Interviewer: How does a nanobody grip a surface that mixes exposed hydrophobic side chains and backbone with a positively charged helix? That is the problem posed by this ArnR1-like winged helix-turn-helix domain-containing protein from Candidatus Bathyarchaeota.

The target sequence is MERRTRYDIYADILEVIMKRGVMGVTRISYGANLPVDRAKEALEFLSERGMVKEADYGGNRGYVITAKGGEYVTAHRTVKRFIDE

The starting nanobody is QVQLQESGGGLVQAGGSLRLSCAASERNFDLLAMGWFRQAPGREREFLAQINWDGSSTYYAESVKDRTTISRDNAKNTVYLEMNNLNADDTGIYFCAALWNYGLRGEEDYDYWGQGTQVTVSS

Backbone model:
């Protein structure tokens, strides 16, 4: 199994949130197959770069992605298409 | 840039049905949650329906859920709205909208919007 780059990990986290809605760190950790400490570090980076933000929606507190986060995922998919084809 | 274009609007008889389409210019359409809104003259834009990335989960506004269906065809980059048993209160501009965050349903939570298509229900 190939090891994910940090940029693959960011895309995985963002896709989990996109598909499932507001998510806390523990559920993101599980969904992106990461230890909780690693998920926290990635989320801190993504938040500093404006790709996620904390939200409380419908009684669920956690992270949502921003438009910039969505754009990151689409760009990442484009690069991967060229490399993995 | 996600670009959305609605079609299928026009004049419909009361008691009839509408079927709207929204074509998306997005290679990664399968990442987007999609929604439909409408706006009657002089009123605020009203949420109607939302569908997740693969169509496995849908959500409807309570006022229309018994006669409304949202669906999508990711092979055609298209989302659809079907609404039955129309009445005059259904007259308005219908908007397709998209967002990255399935489950957020407020107007301000949607990142991309179509131009809208007019639906007019006559008695």

Designer: Every structure and outcome here is computed, and nothing is measured. Numbering is sequential along each chain. Initially, CDR1 meets the target helix bearing Thr74 and Arg77, while CDR3 reaches across target Met18, Ile65 and Tyr57. The reference is the best design so far.

Interviewer: What do p.Arg27Ala in CDR1 and p.Asn101Met in CDR3 do?

Designer: The variant scores level with the reference. Ala27 removes a positive charge near target Arg81. Met101 adds packing on target Ile17, Gly21 and Val22 but gives up a hydrogen bond to the Ile65 backbone, so gains and losses may cancel.

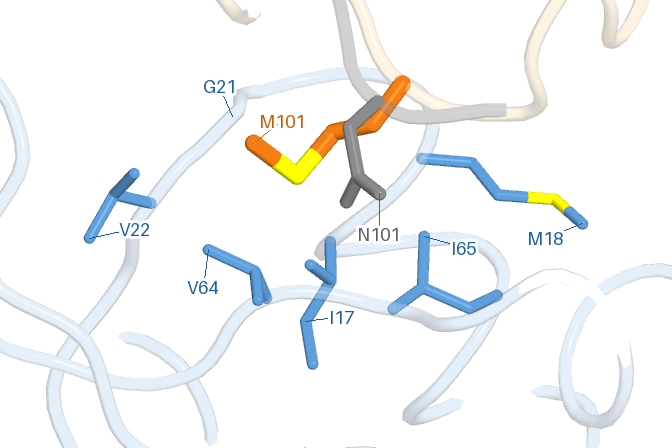
Substitution p.Asn101Met near target Ile17, Val22 and Ile65, with the old side chain gray, the new orange and the target blue. Dashes in these pictures mark polar contacts in a single prediction; the description keeps to bonds found in a majority of the models.

Interviewer: And p.Tyr102Trp with p.Gly103Arg, in CDR3?

Designer: They are predicted to impair binding. Tyr102 bonds backbone to backbone with target Met18, and Gly103 grazes target Tyr57. The variant has no reliable modelled placement, so contacts cannot explain the loss.

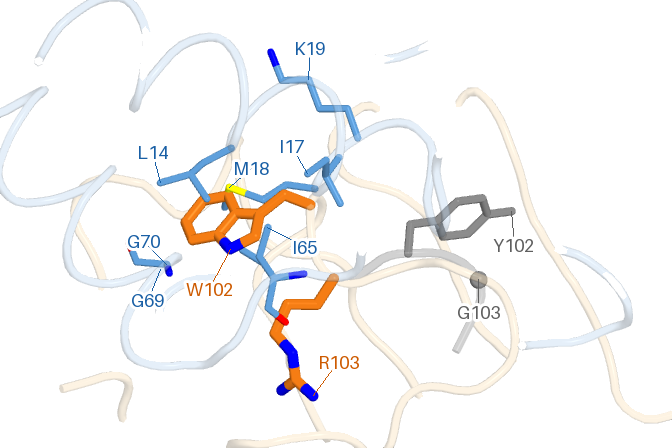
Substitutions p.Tyr102Trp and p.Gly103Arg, overlaid on the earlier pose, near target Met18 and Lys19.

Interviewer: What about p.Arg27Ser, p.Asn28Leu and p.Leu31Thr in CDR1?

Designer: That variant comes out behind in the prediction. Leu28 cannot keep asparagine's hydrogen bond to target Arg77, and the smaller Thr31 gives up leucine's packing on target Glu15, Met18, Val73 and Arg77.

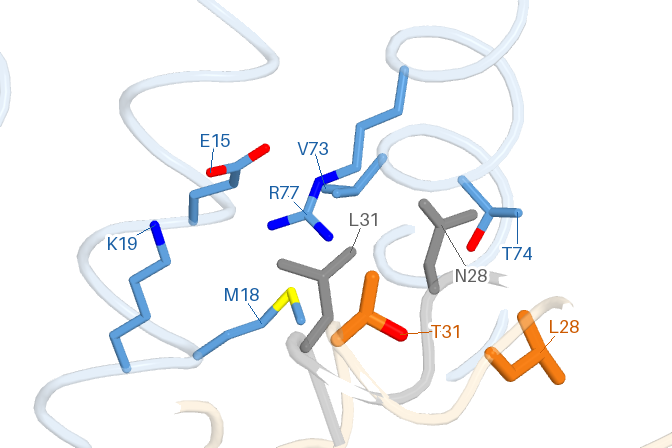
Substitutions p.Leu31Thr and p.Asn28Leu near target Met18, Thr74 and Arg77.

Interviewer: Next, p.Asn28Tyr with p.Asp109Phe in CDR3?

Designer: This is a far better predicted binder and becomes the reference. Tyr28 lies against target Thr74 and Arg77 and hydrogen-bonds to Thr78. Phe109 packs on target Tyr57, which aspartate only brushed. Either ring may outweigh the loss of binder Asp30's salt bridge to target Arg77.

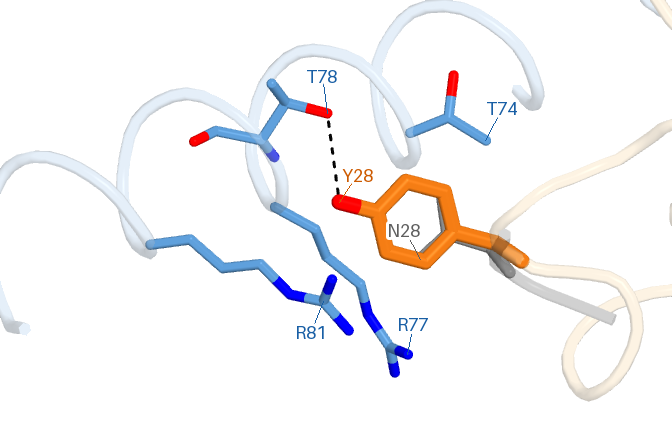
Substitution p.Asn28Tyr near target Thr74, Arg77 and Thr78.

Interviewer: Then p.Tyr28Arg with p.Phe109Asp?

Designer: The pair scores far below the reference. Arg28 loses the bonds to target Thr78 and brings positive charge beside Arg77, which probably repels it. Asp109 surrenders the packing on target Tyr57.

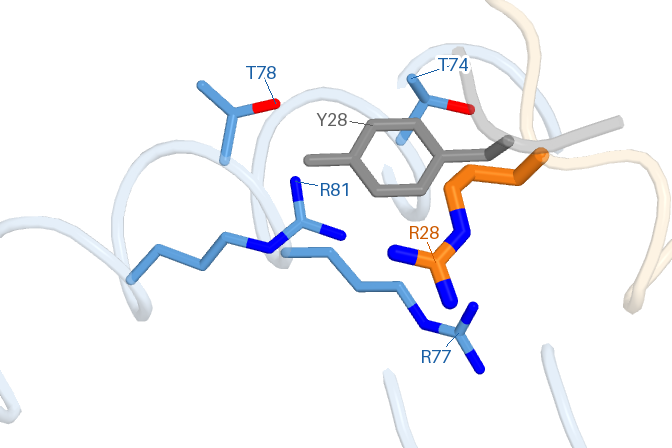
Substitution p.Tyr28Arg near target Arg77 and Thr78.

Interviewer: How about p.Tyr28Gln, p.Trp53Ser in CDR2 and p.Trp100Asn in CDR3?

Designer: Predicted binding is about unchanged, so the reference stays. Ser53 nearly leaves target Lys19, and Asn100 covers less surface than tryptophan. Gln28's hydrogen bond to target Thr74 and Asp30's restored salt bridge may compensate.

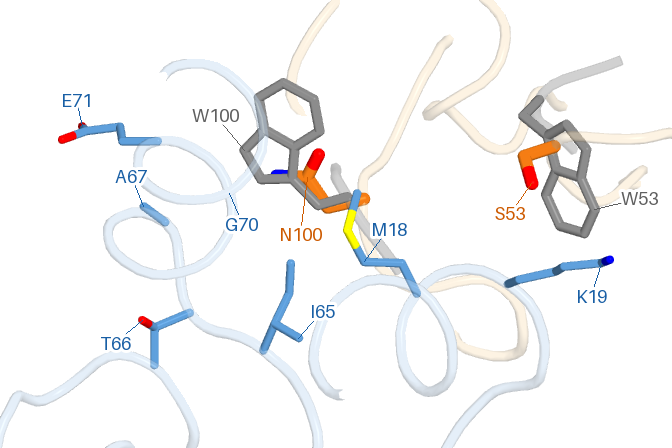
Substitutions p.Trp100Asn and p.Trp53Ser near target Met18, Lys19 and Ile65.

Interviewer: And p.Gly106Ala with p.Asp111His, in CDR3?

Designer: They are predicted to improve binding, and both are kept. Asp111 packed only on target Ala67; histidine spans Ile65 to Ala67 and hydrogen-bonds to the Ile65 backbone. Position 106 still just skims target Tyr57, making histidine the likelier contributor.

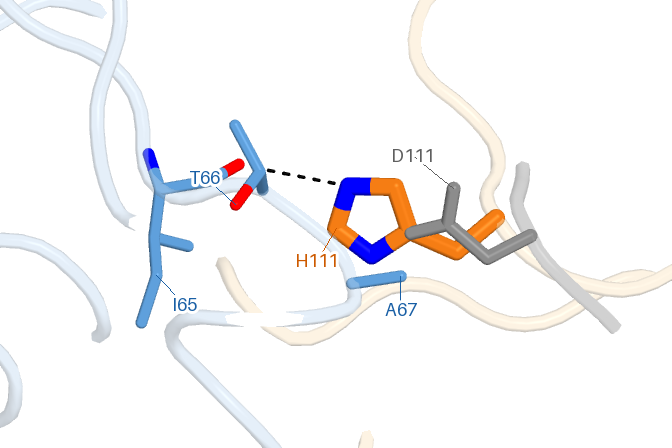
Substitution p.Asp111His near target Ile65, Thr66 and Ala67.

Interviewer: What of p.Tyr28Asp, p.Leu99Ser and p.Tyr102Trp?

Designer: This variant comes out ahead in the prediction and is the new reference. Asp28 trades the bonds to target Thr78 for salt bridges with Arg77 and Arg81. Trp102 keeps backbone bonds to target Met18 and Gly21 and adds packing on Lys19. Position 99, in CDR3, makes no lasting contact either way. Tryptophan's presence here suggests that p.Gly103Arg was the earlier trouble.

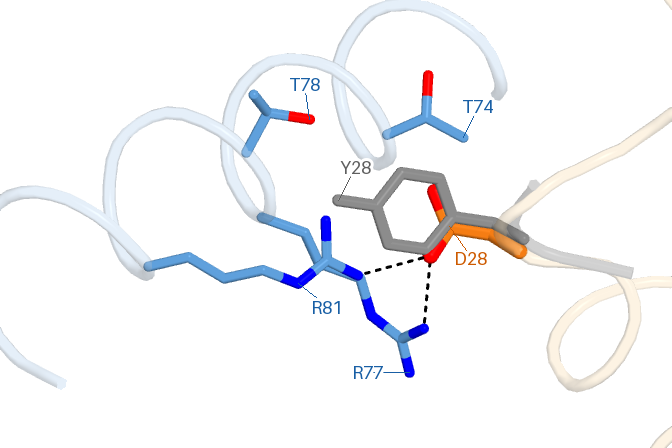
Substitution p.Tyr28Asp near target Arg77 and Arg81.

Interviewer: In CDR1, p.Asp30Pro and p.Leu31Val?

Designer: The result is a much poorer predicted binder. Proline removes the salt bridge that Asp30 makes to target Arg77 in this reference, and the shorter Val31 hardly reaches that arginine. Asp28 also loses target Arg81.

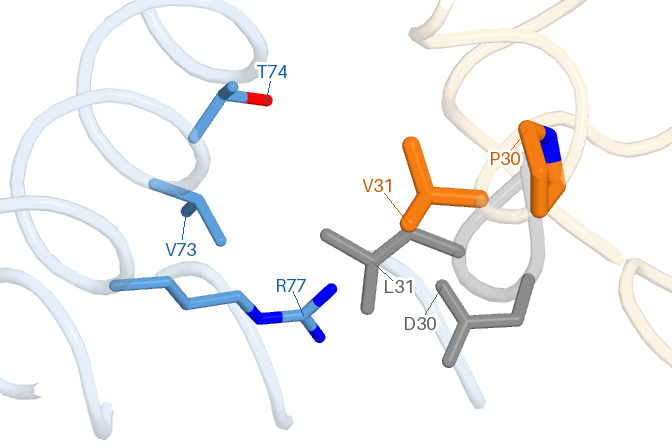
Substitutions p.Leu31Val and p.Asp30Pro near target Thr74 and Arg77.

Interviewer: In CDR3, p.Trp100Tyr and p.Tyr112Asp?

Designer: These score below the reference. Trp100 covers target Met18, Ile65, Ala67, Gly70 and Thr74, whereas the smaller tyrosine keeps only Met18 and Gly70. Asp112 loses a faint contact with target Ala67 and Glu71.

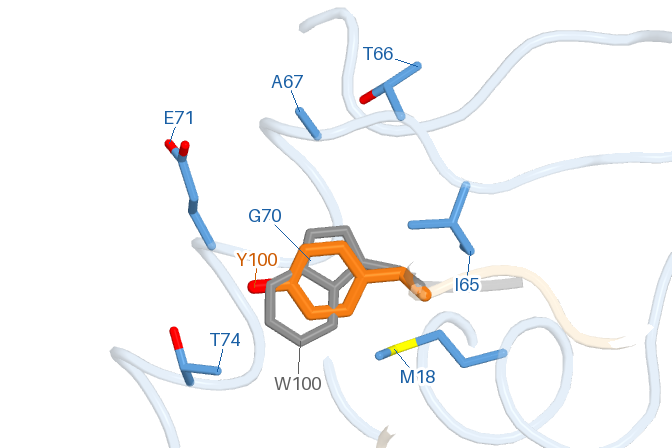
Substitution p.Trp100Tyr near target Met18, Ile65 and Gly70.

Interviewer: And p.Asn101Asp with p.Arg105Tyr?

Designer: They come out even in the prediction and are not kept. Asp101 preserves the hydrogen bond to target Ile65. Position 105, also in CDR3, bonds to target Tyr57 through its backbone, which probably makes its side chain exchangeable.

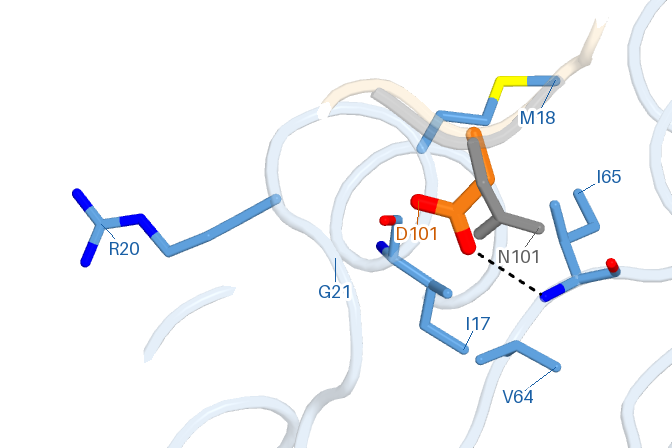
Substitution p.Asn101Asp near target Gly21 and Ile65.

Interviewer: What about p.Asn101Ser with p.Leu104Ile in CDR3?

Designer: Predicted binding hardly moves, and the reference stands. Ser101 loses the bond to target Ile65, and Ile104 keeps target Gly21 and Tyr57 but drops Val64. The contacts do not clearly explain this tolerance.

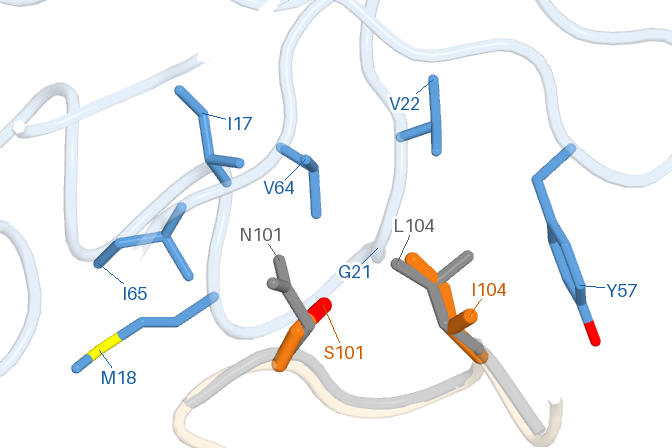
Substitutions p.Leu104Ile and p.Asn101Ser near target Tyr57, Val64 and Ile65.

Interviewer: Now p.Arg27Pro, p.Asn101Met and p.Tyr112Arg?

Designer: Together they are predicted to impair binding greatly. Met101 again swaps a hydrogen bond for packing, and binder Trp102 and Leu104 lose target Gly21. Neither Pro27 nor Arg112 holds a contact. Methionine was tolerated earlier, so those two may disturb the loops.

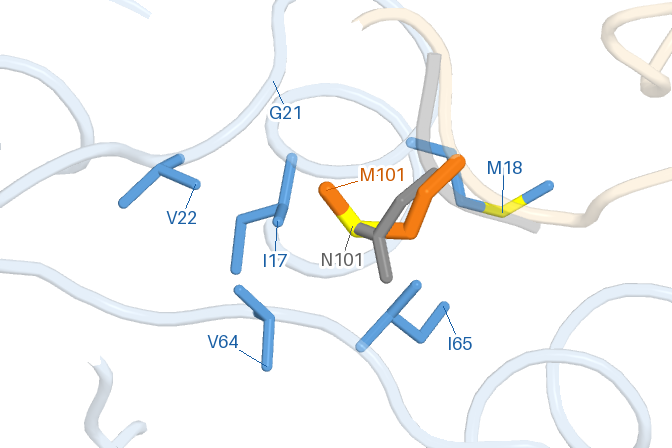
Substitution p.Asn101Met near target Ile17, Gly21 and Ile65.

Interviewer: And p.Asp30Pro, p.Leu104Met and p.Phe109Leu?

Designer: The prediction puts this variant far behind. Pro30 again forfeits the salt bridge. Met104 shifts from target Gly21 and Val64 toward Val22, and Leu109 abandons the ring's packing on target Ala55 and Tyr57.

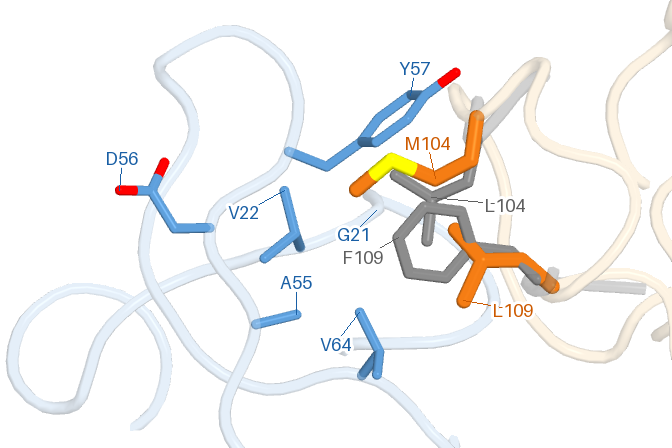
Substitutions p.Leu104Met and p.Phe109Leu near target Ala55, Tyr57 and Val64.

Interviewer: How does p.Leu104Ile fare with p.His111Ala?

Designer: It scores below the reference. Ile104 moves toward target Val22, while Ala111 loses the hydrogen bond and most packing along target Ile65 to Ala67. Since isoleucine was tolerated before, alanine is the likelier cause.

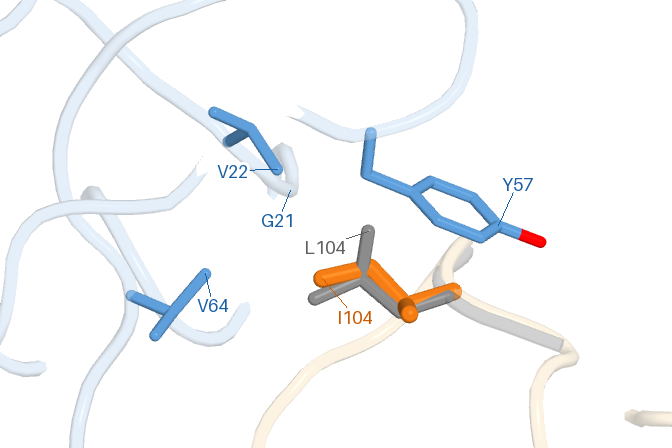
Substitution p.Leu104Ile near target Val22, Tyr57 and Val64.

Interviewer: And p.Trp100Phe with p.His111Ala?

Designer: That is a poorer predicted binder. Phe100 retains most of tryptophan's contacts but misses target Thr74, and Ala111 again lacks the bond to target Ile65.

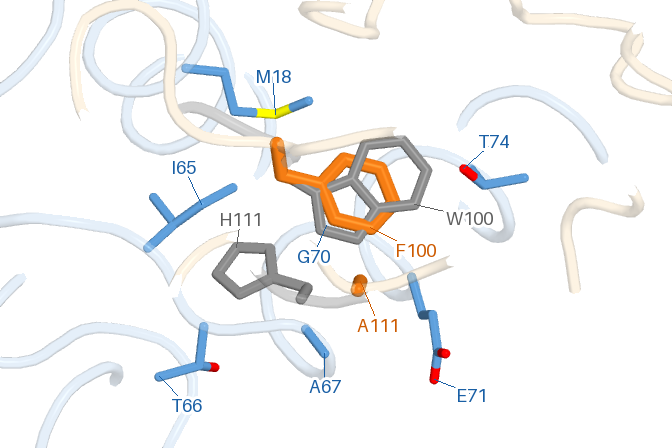
Substitutions p.Trp100Phe and p.His111Ala near target Ile65, Ala67 and Thr74.

Interviewer: What about p.Arg27Ser with p.Trp102Tyr?

Designer: They are predicted to impair binding. Tyr102 keeps both backbone bonds but loses the packing on target Lys19. Ser27 removes a like charge near target Arg81, yet Asp28's salt bridge to that arginine disappears too.

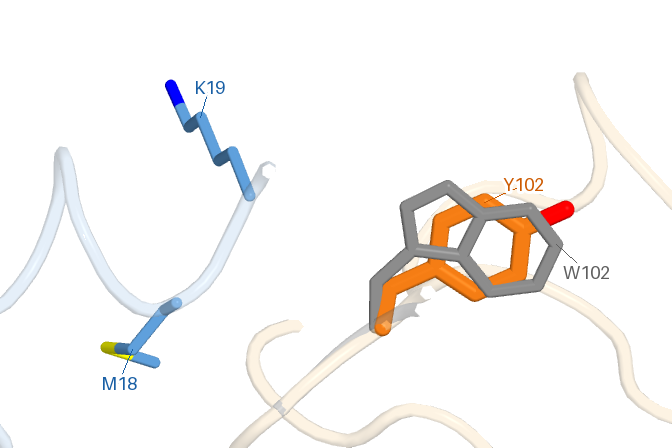
Substitution p.Trp102Tyr near target Met18 and Lys19.

Interviewer: And p.Asp28Gln with p.Tyr112Phe?

Designer: The variant comes out behind in the prediction. Neutral Gln28 still packs on target Thr74 but loses both salt bridges, the probable cause. Phe112 gives up only a marginal contact.

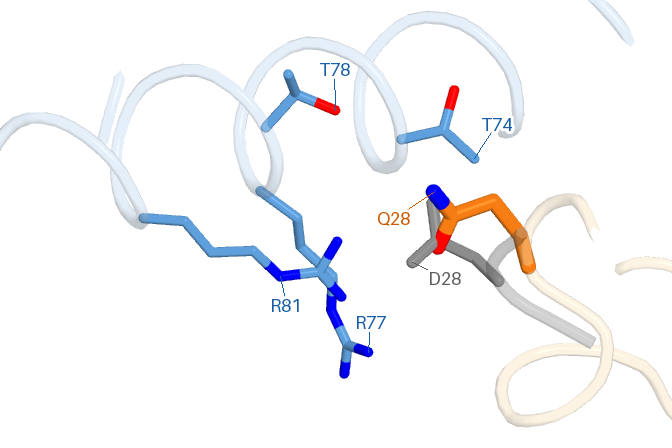
Substitution p.Asp28Gln near target Thr74, Arg77 and Arg81.

Interviewer: Which design is best overall?

Designer: The one combining p.Asn28Asp, p.Leu99Ser, p.Tyr102Trp, p.Gly106Ala, p.Asp109Phe and p.Asp111His. It is a far better predicted binder than the start, with a confidently modelled interface.

Its sequence is QVQLQESGGGLVQAGGSLRLSCAASERDFDLLAMGWFRQAPGREREFLAQINWDGSSTYYAESVKDRTTISRDNAKNTVYLEMNNLNADDTGIYFCAASWNWGLRAEEFYHYWGQGTQVTVSS

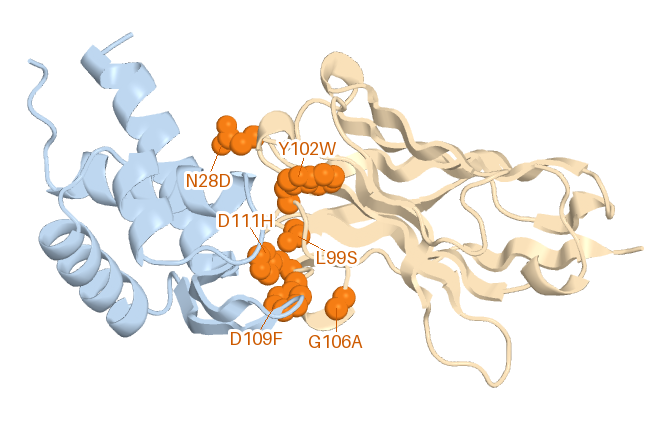
The whole final complex, with the target pale blue, the binder pale orange and side chains changed from the start as orange spheres.

Interviewer: So what does this target want from a binder?

Designer: The predictions favor aspartates at binder positions 28 and 30, facing the target's Arg77 and Arg81 patch, with leucine at 31. In CDR3 they favor tryptophan at 102 against target Lys19, phenylalanine at 109 against Tyr57, and histidine at 111 bonding to the Ile65 backbone. Tryptophan at 100 covers the most surface, though one variant with asparagine holds level. Positions 101 and 105 look flexible, and 104 accepts leucine or isoleucine. The predictions argue against arginine at 28 or 103, proline at 27 or 30, and smaller side chains at 31, 109 or 111. Every substitution came with others, so each individual preference remains an inference.